# A helical minibinder against a Pedobacter response regulator

## The target and its site

The target is a response regulator transcription factor from an unclassified Pedobacter; the sequence used may be only one domain of it. Response regulators are the receiving half of bacterial two-component signalling, where phosphorylation typically switches their activity.

The structures and binding outcomes on this page are all computed predictions, not experimental measurements.

Target sequence: MKRIFVLEKDSDILSIISLILHEEGFVVEGVKTVQELRGLLEKRKPNAILLDVISPYFEEAEFCKSLKSSKISRDIPIIVLSTNNQVKEALAKVCADDVISKPFDLNDLISSVKNQLVA

The binder is a 90-residue helical minibinder. Each step below made one or two edits to the best design so far, called the reference.

Starting binder sequence: MSRRERAVLLAVRMFLLIQAIDRNENPEERFEELVEAYDEFVRVSRNEELIEYMDALLRQQIREYRRTYGDRPEGREAEERLERRLEARR

The two are predicted to dock like this:
Amino acid sequence: MKRIFVLEKDSDILSIISLILHEEGFVVEGVKTVQELRGLLEKRKPNAILLDVISPYFEEAEFCKSLKSSKISRDIPIIVLSTNNQVKEALAKVCADDVISKPFDLNDLISSVKNQLVA
Amino acid sequence: MSRRERAVLLAVRMFLLIQAIDRNENPEERFEELVEAYDEFVRVSRNEELIEYMDALLRQQIREYRRTYGDRPEGREAEERLERRLEARR
Repeated sequence: MKRIFVLEKDSDILSIISLILHEEGFVVEGVKTVQELRGLLEKRKPNAILLDVISPYFEEAEFCKSLKSSKISRDIPIIVLSTNNQVKEALAKVCADDVISKPFDLNDLISSVKNQLVA
Repeated sequence: MSRRERAVLLAVRMFLLIQAIDRNENPEERFEELVEAYDEFVRVSRNEELIEYMDALLRQQIREYRRTYGDRPEGREAEERLERRLEARR
């Protein structure tokens, strides 16, 4: 059973993502802040992390980069969600293993997660 | 069921309907259901960011459906009703 951590500040969008991924058989742990995500990572290692990132200059983007700098987390696949093409392009070069445009459809979300978990 | 929970479930239903439409599964009926779900969703949701999110998704779905199935008449009337609702919210 695969475990997905989801960082999304909008609680309704987080609920939607959680319900979709749960229906696909994933264990989903959703949080709204970088601090909460950091706390989850101290307790257990997920199979993938889904990050909603608004700007390449804010804490979520810096956290994405920091995950790849840490020996504990650098091997965890990171999927970035964003409406911002600059975010998607910038983070694809440094930390994101896949990027998804918002708004996303069901197939884009599920396929990205499943593709990252096929090792 | 709370207003928030109802809005979330309606959004999930819209995602499922979009998936069925993308597969061209009974598109007239699915677009009609999508219009009904959208009307209720806009009525109950207090989250304008979520509404704008769903608006963008539905506009994208209409464009993709037209690109894929172009001149097919199935679902066209209901799709246009959905488009009119989205335009009224701009």

The site joins two stretches of the target. One runs from the acidic loop at Asp10 and Ser11 into a helix carrying Asp12, Ile13, Ser15, Ile16, Leu19, Ile20 and Glu23. The other is the loop from Lys102 through Pro103, Phe104 and Asp105 to Leu106. It therefore offers negative charge at one end and a greasy surface in the middle.

In the starting model, binder helix 1 lay against the target helix through Arg4, Val8, Ala11, Val12 and Phe15, with Gln19 near target Leu106. Binder helix 3 covered the second loop with Tyr53, Ala56 and Leu57, while Leu50 sat against target Asp12 and Ile16. Asn47, in the loop before helix 3, hydrogen-bonded to target Asp10 and Asp12.

## The acidic end around Asp10 and Asp12

Step 1 combined p.Asn47His in the loop with p.Glu49His at the start of helix 3. The pair was strongly disfavored by the calculation, and the reference stayed as it was. Asn47 had hydrogen-bonded to target Asp10 and Asp12, whereas Glu49 had placed a negative charge near the equally negative Asp10. The variant could not be placed reliably, so its new contacts are unknown. Loss of the asparagine's hydrogen bonds may have contributed, but the two edits were not separated.

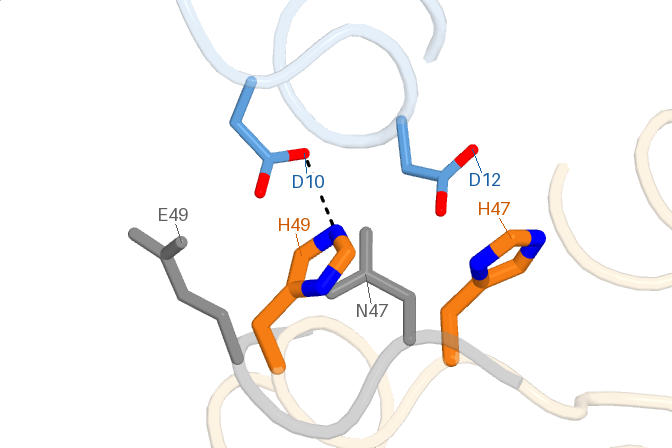
Close-up of p.Asn47His and p.Glu49His, with the old side chains in gray, the new ones in orange and target Asp10 and Asp12 in blue. Here and below, any dashes link polar atoms that lie close in one sampled model; the discussion ignores those that don't recur across predictions.

Step 2 paired p.Arg4Lys, near the start of helix 1, with p.Gln19Arg, further along it. This version underperformed in silico and was not carried forward. Arg4 had formed a salt bridge with target Asp12 and hydrogen bonds to Ser15 and the backbone of Ser11. Lys4 kept the salt bridge and a bond to Ser11 but lost the one to Ser15. Arg19 stayed against Leu106 and gained a salt bridge with target Glu24, giving up a hydrogen bond to Asn107. Lysine's smaller polar group may have served this corner less fully, though the new arginine could also have played a part.

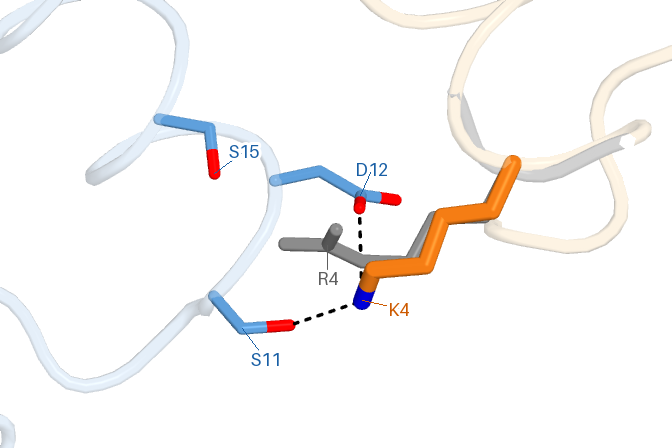
Close-up of p.Arg4Lys beside target Ser11, Asp12 and Ser15.

Step 3 brought p.Arg4Lys together with p.Ala11Gly, in the middle of helix 1. The modelled interface deteriorated badly, and the reference was kept. Ala11 had rested against target Ile16, a contact that glycine, having no side chain beyond hydrogen, could not reproduce. No dependable placement was obtained for the variant. The missing methyl group is a plausible contributor, but Arg4 had changed as well.

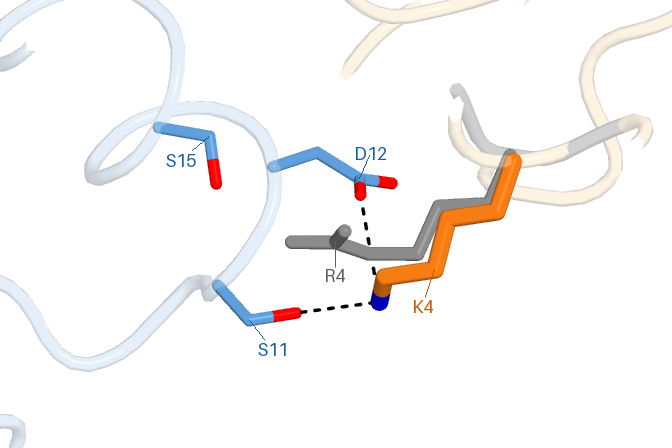
Close-up of p.Arg4Lys from the pair with p.Ala11Gly, showing target Ser11, Asp12 and Ser15.

## Along helix 1 toward Glu23

Step 4 made a single edit, p.Leu16Lys, on helix 1. It was predicted to bind more tightly and became the new reference. Leu16 had made only marginal contact with target Leu106; Lys16 formed a salt bridge with target Glu23. The likely reason is simple: a positive charge replaced a little-used greasy side chain beside a negative one.

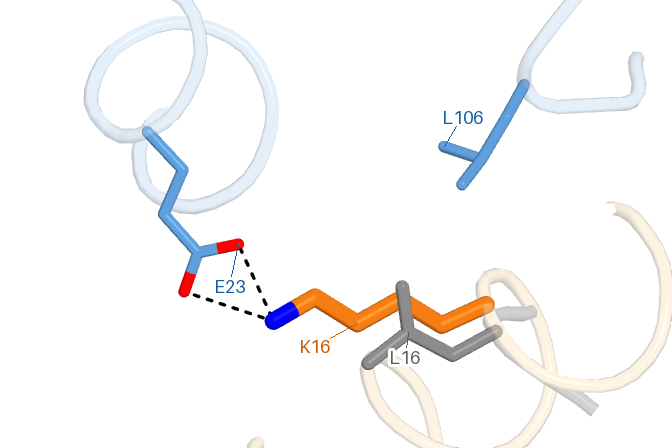
Close-up of p.Leu16Lys with target Glu23 and Leu106.

Step 5 joined p.Arg4Phe to p.Asp22Asn, toward the far end of helix 1. The predicted effect was strongly negative, leaving the Lys16 design as the reference. Phenylalanine cannot replace Arg4's salt bridge with target Asp12 or its hydrogen bonds, which probably mattered. Asp22 had sat near target Asp105, like charge facing like, so neutralizing it might have been expected to help. Any such benefit was hidden, because the pair gave no trustworthy pose.

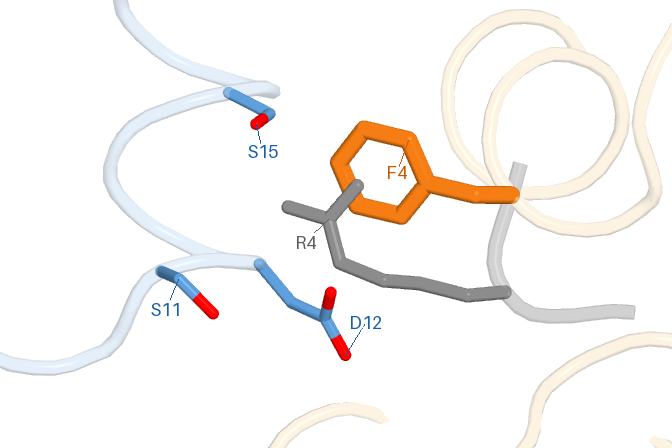
Close-up of p.Arg4Phe at target Ser11, Asp12 and Ser15.

## The Pro103 and Phe104 loop, and back to the acidic end

Step 6 tested p.Tyr53Glu and p.Leu57Phe, both on helix 3. Together they were disfavored by the calculation and were dropped. Tyr53 had covered target Ile13, Lys102, Pro103 and Phe104, with its side chain hydrogen-bonded to the backbone of Phe104. Glu53 gained a salt bridge with Lys102 and still touched Pro103 and Phe104, but lost Ile13. Phe57 shifted from Pro103 to Phe104, while Gln19 lost Leu106 and Leu50 lost Asp12. A charged side chain probably suited this largely greasy patch less well than an aromatic one, though the share due to Phe57 is unknown.

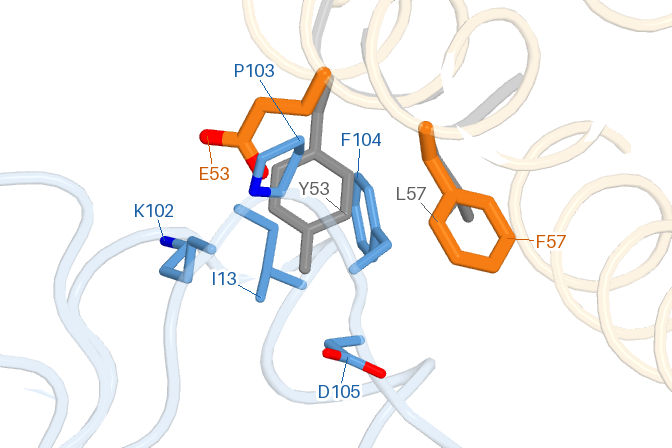
Close-up of p.Tyr53Glu and p.Leu57Phe around target Ile13, Lys102, Pro103, Phe104 and Asp105.

Step 7 put p.Phe15Met on helix 1 alongside p.Glu49Gly on helix 3. The modelled interface improved, and both edits passed into the reference. Phe15 had touched target Ile16, Ile20, Phe104 and Leu106; Met15 gave up Ile16 but reached Asp105 and kept the others. Gly49 made no lasting contact, yet it removed the negative charge near target Asp10. Relief of that repulsion is one likely source of the gain, but the methionine's share cannot be told apart. Gln19 also lost its hydrogen bond to Asn107, evidently without spoiling the result.

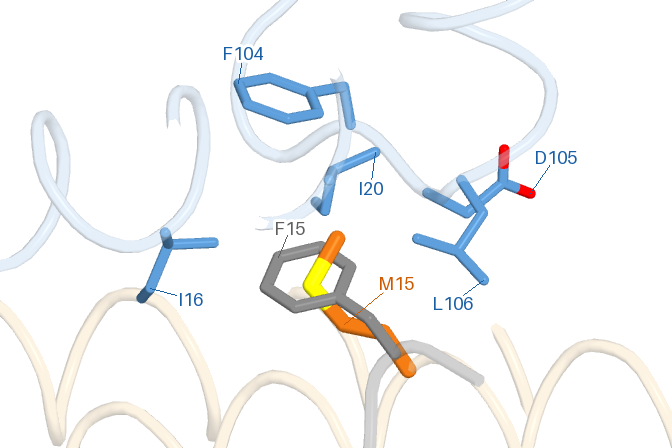
Close-up of p.Phe15Met with target Ile16, Ile20, Phe104, Asp105 and Leu106.

Step 8 returned to the acidic end with p.Arg4Lys and p.Asn47His. The combination was predicted to bind more weakly, so the reference did not change. Lys4 again kept the salt bridge with target Asp12 and a hydrogen bond to Ser11, and again lost Ser15. His47 lost the hydrogen bonds to Asp10 and Asp12, retaining only a faint touch on Asp12. Nearby, Val8 lost Asp12 and Leu50 lost Ile16, although Tyr53 gained Ile13. The lost polar contacts offer a reasonable explanation, shared between two edits.

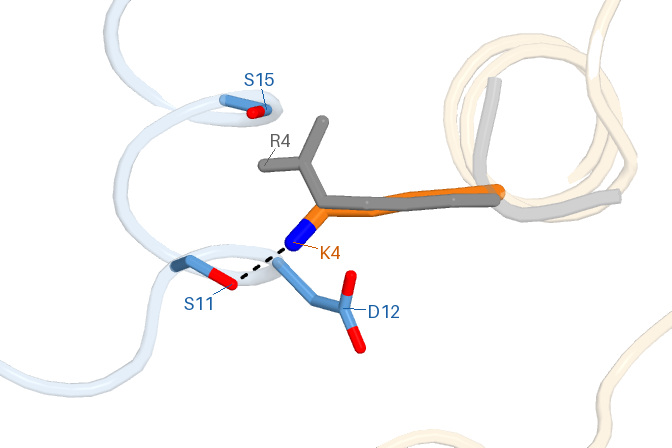
Close-up of p.Arg4Lys from the pair with p.Asn47His, at target Ser11, Asp12 and Ser15.

Step 9 introduced p.Tyr53Phe and its helix 3 neighbor p.Met54Phe. This design outperformed the reference in silico and replaced it. Phe53 held on to target Lys102, Pro103 and Phe104 but lost the tyrosine's hydrogen bond to the backbone of Phe104. Phe54 grazed Ile16, where Met54 had made no lasting contact, and Leu57 now reached Phe104. The ring at position 53 apparently mattered more than its hydroxyl, in keeping with greasy surroundings. How much Phe54 added is unresolved.

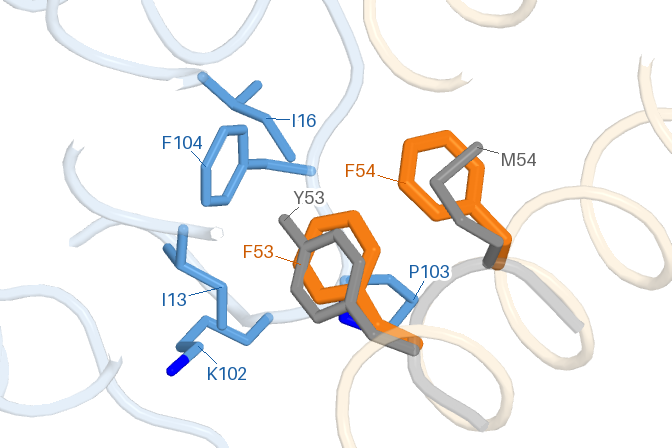
Close-up of p.Tyr53Phe and p.Met54Phe near target Ile13, Ile16, Lys102, Pro103 and Phe104.

Step 10 changed both ends of the interface, with p.Arg4Tyr on helix 1 and p.Phe53Ile on helix 3. It was heavily disfavored by the calculation, and the Phe53 design remained the reference. Tyrosine lacks the positive charge that Arg4 offered target Asp12, and isoleucine lacks the aromatic ring that had covered Lys102, Pro103 and Phe104. Either loss could have been costly. With no reliable pose for the pair, the damage cannot be divided between them.

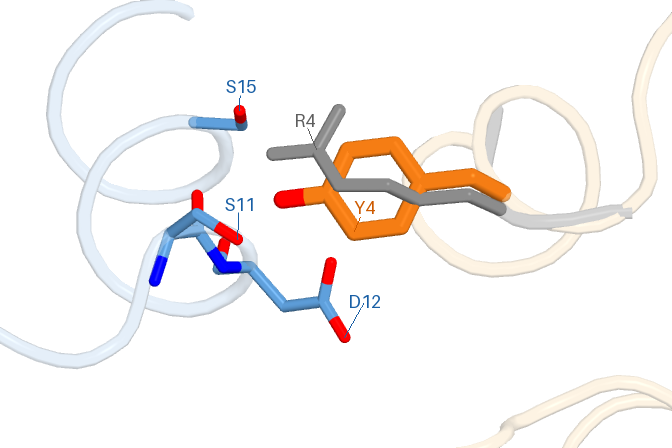
Close-up of p.Arg4Tyr, laid onto the earlier design's pose, with target Ser11, Asp12 and Ser15.

## The helix 1 face and its surroundings

Step 11 made p.Gln19Asp alone, on helix 1. The predicted effect was close to nil, and the reference was retained. Both side chains rested against target Leu106. With the same contact preserved, the swap from a neutral polar group to a negative one seemed to matter little here.

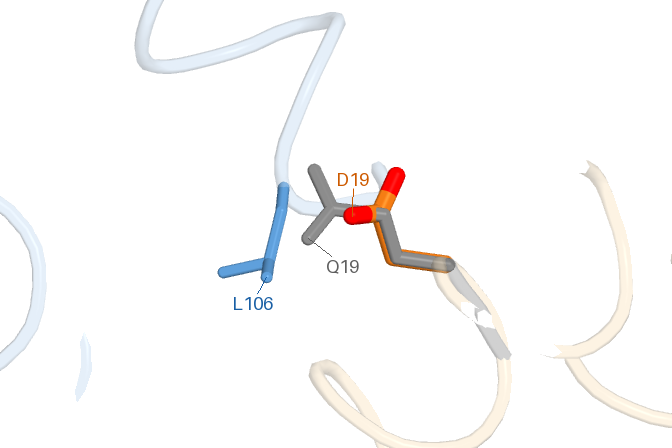
Close-up of p.Gln19Asp beside target Leu106.

Step 12 tried p.Val8Ile, also on helix 1. The calculation scarcely distinguished it from the reference, which stayed in place. Val8 had touched target Asp12, Ser15 and Ile16, while Ile8 kept only Ser15. The lost contacts would suggest a penalty that did not appear; the two side chains' similar size and greasiness may be why.

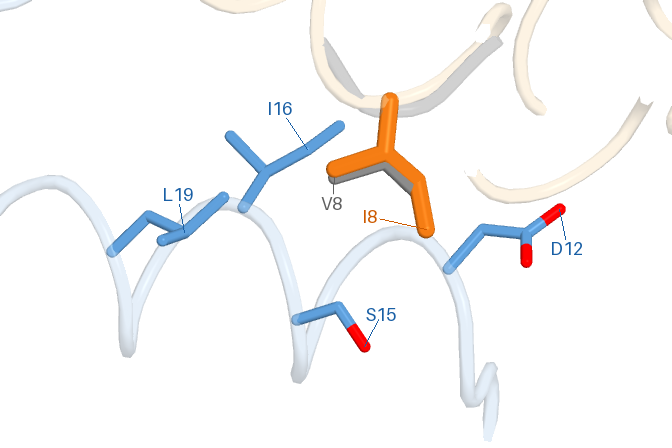
Close-up of p.Val8Ile with target Asp12, Ser15, Ile16 and Leu19.

Step 13 took up p.Phe31Leu on helix 2. Predicted binding was essentially unchanged, and Phe31 was kept. Neither side chain made a lasting contact with the target, which fits the lack of effect.

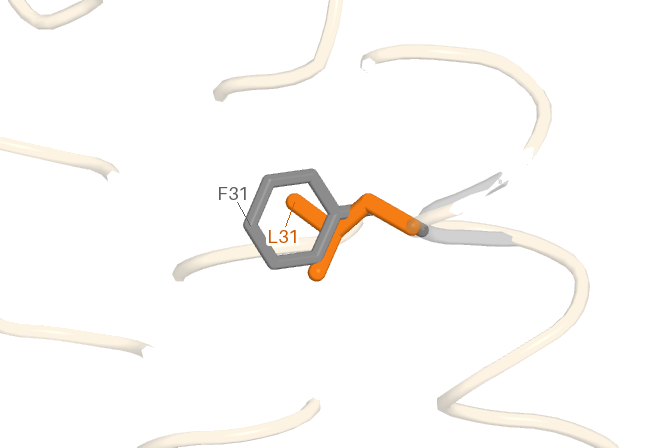
Close-up of p.Phe31Leu, with no target residue close enough to be drawn.

## The packed middle between helices 1 and 3

Step 14 substituted p.Ala56Trp on helix 3. The modelled interface deteriorated sharply, and the edit was not carried forward. Both residues touched target Pro103, so that contact alone does not explain the drop. Around the tryptophan, however, Leu57 lost Phe104 and Asp105, and Val8 lost Asp12, while Val12 gained Ile20. The much larger side chain probably disturbed a close fit.

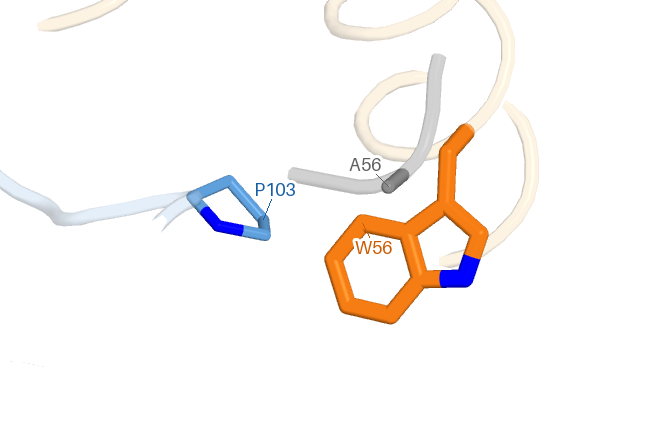
Close-up of p.Ala56Trp at target Pro103.

Step 15 set p.Val12Ala beside p.Gln19Asp, both on helix 1. The pair was predicted to bind far more weakly, and the reference stood. Val12 had lain against target Ile16 and Leu19; Ala12 kept only a slight touch on Leu19. Asp19 still met Leu106, but Lys16 lost that residue, Leu50 lost Asp12 and Leu57 lost Asp105. Since p.Gln19Asp alone had been nearly neutral, the smaller side chain at position 12 is the likelier cause.

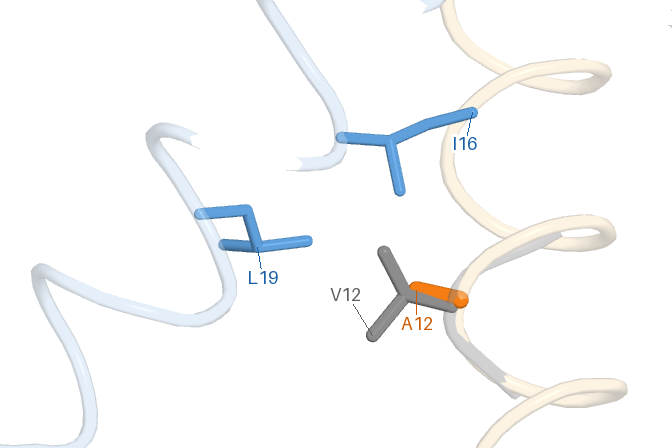
Close-up of p.Val12Ala with target Ile16 and Leu19.

Step 16 coupled p.Ser2Thr, in the loop before helix 1, with p.Met15Leu. The result was on a par with the reference, which was left unchanged. Position 2 made no lasting target contact before or after. Met15 had touched target Ile20, Phe104, Asp105 and Leu106, whereas Leu15 kept only Leu106. The contacts do not explain why so much could be lost at so little predicted cost.

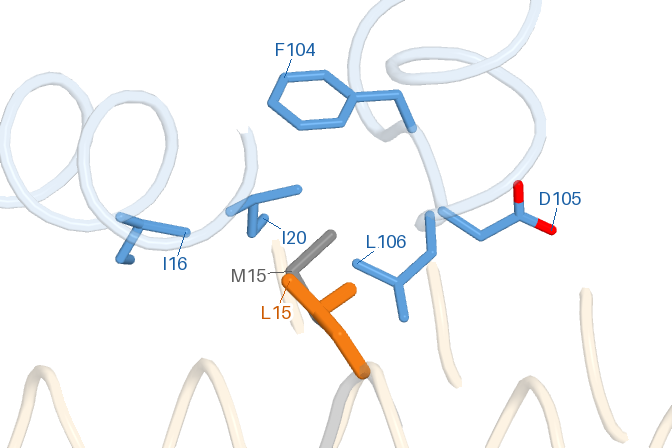
Close-up of p.Met15Leu near target Ile16, Ile20, Phe104, Asp105 and Leu106.

Step 17 altered both helices, through p.Val12Tyr on helix 1 and p.Leu50Arg on helix 3. It greatly underperformed in silico, and neither edit was adopted. Val12 had covered target Ile16 and Leu19, and Leu50 had touched Asp12 and Ile16. A bulky ring in one place and a charge in the other may both have suited this greasy area poorly. No dependable pose emerged, so neither can be singled out.

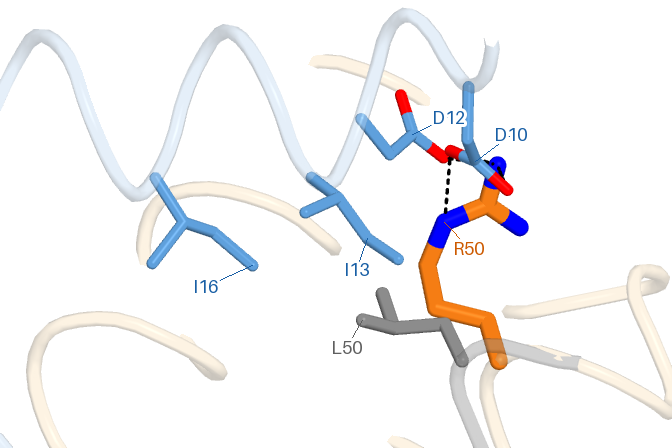
Close-up of p.Leu50Arg around target Asp10, Asp12, Ile13 and Ile16.

## The best design

The reference set in step 9 was the overall best. It carried p.Phe15Met, p.Leu16Lys, p.Glu49Gly, p.Tyr53Phe and p.Met54Phe, and was predicted to bind much more tightly than the starting design, with a confidently modelled interface.

Final binder sequence: MSRRERAVLLAVRMMKLIQAIDRNENPEERFEELVEAYDEFVRVSRNEGLIEFFDALLRQQIREYRRTYGDRPEGREAEERLERRLEARR

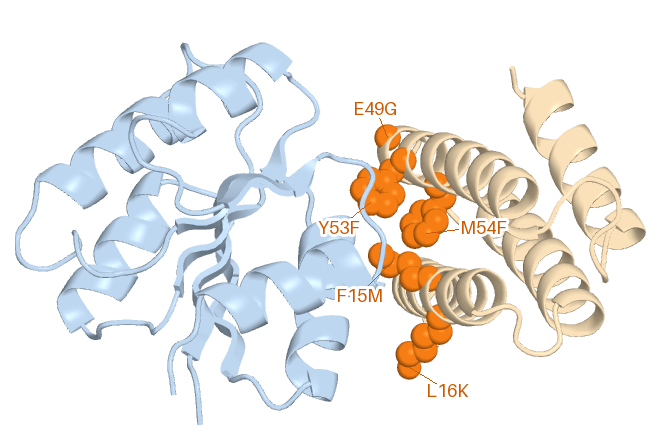
The whole final complex, with the target in pale blue, the binder in pale orange and the side chains that differ from the start as orange spheres.

## What this target wants from a binder

At the acidic end, the predictions favor arginine at position 4, facing target Ser11, Asp12 and Ser15. Lysine, phenylalanine and tyrosine all appeared in weaker designs, though always beside another edit. Asn47 is best kept for its hydrogen bonds to Asp10 and Asp12; histidine fared poorly twice, again in company. A negative charge at position 49 looks dispensable, since glycine there was part of an improvement.

Along helix 1, the middle calls for modest greasy side chains. Valine at position 12 has the firmest support, while valine and isoleucine were nearly interchangeable at position 8. Alanine at position 11 is a sensible default, with glycine tested only alongside a change at Arg4. Position 15 accepted methionine and, with little predicted change, leucine. Lysine at position 16, facing target Glu23, is the clearest charge lesson because it was tested alone. Position 19 tolerated aspartate.

On helix 3, the predictions favor an aromatic residue without a charge at position 53, over Lys102, Pro103 and Phe104, and a small one at position 56, where tryptophan alone was very costly. Leucine remains the safer choice at positions 50 and 57, although their replacements were never tested singly. The things to avoid are bulk in the tight middle, charge on the greasy patch, and the loss of polar partners for Asp10 and Asp12. Whether easing the like charges of binder Asp22 and target Asp105 would help is still open.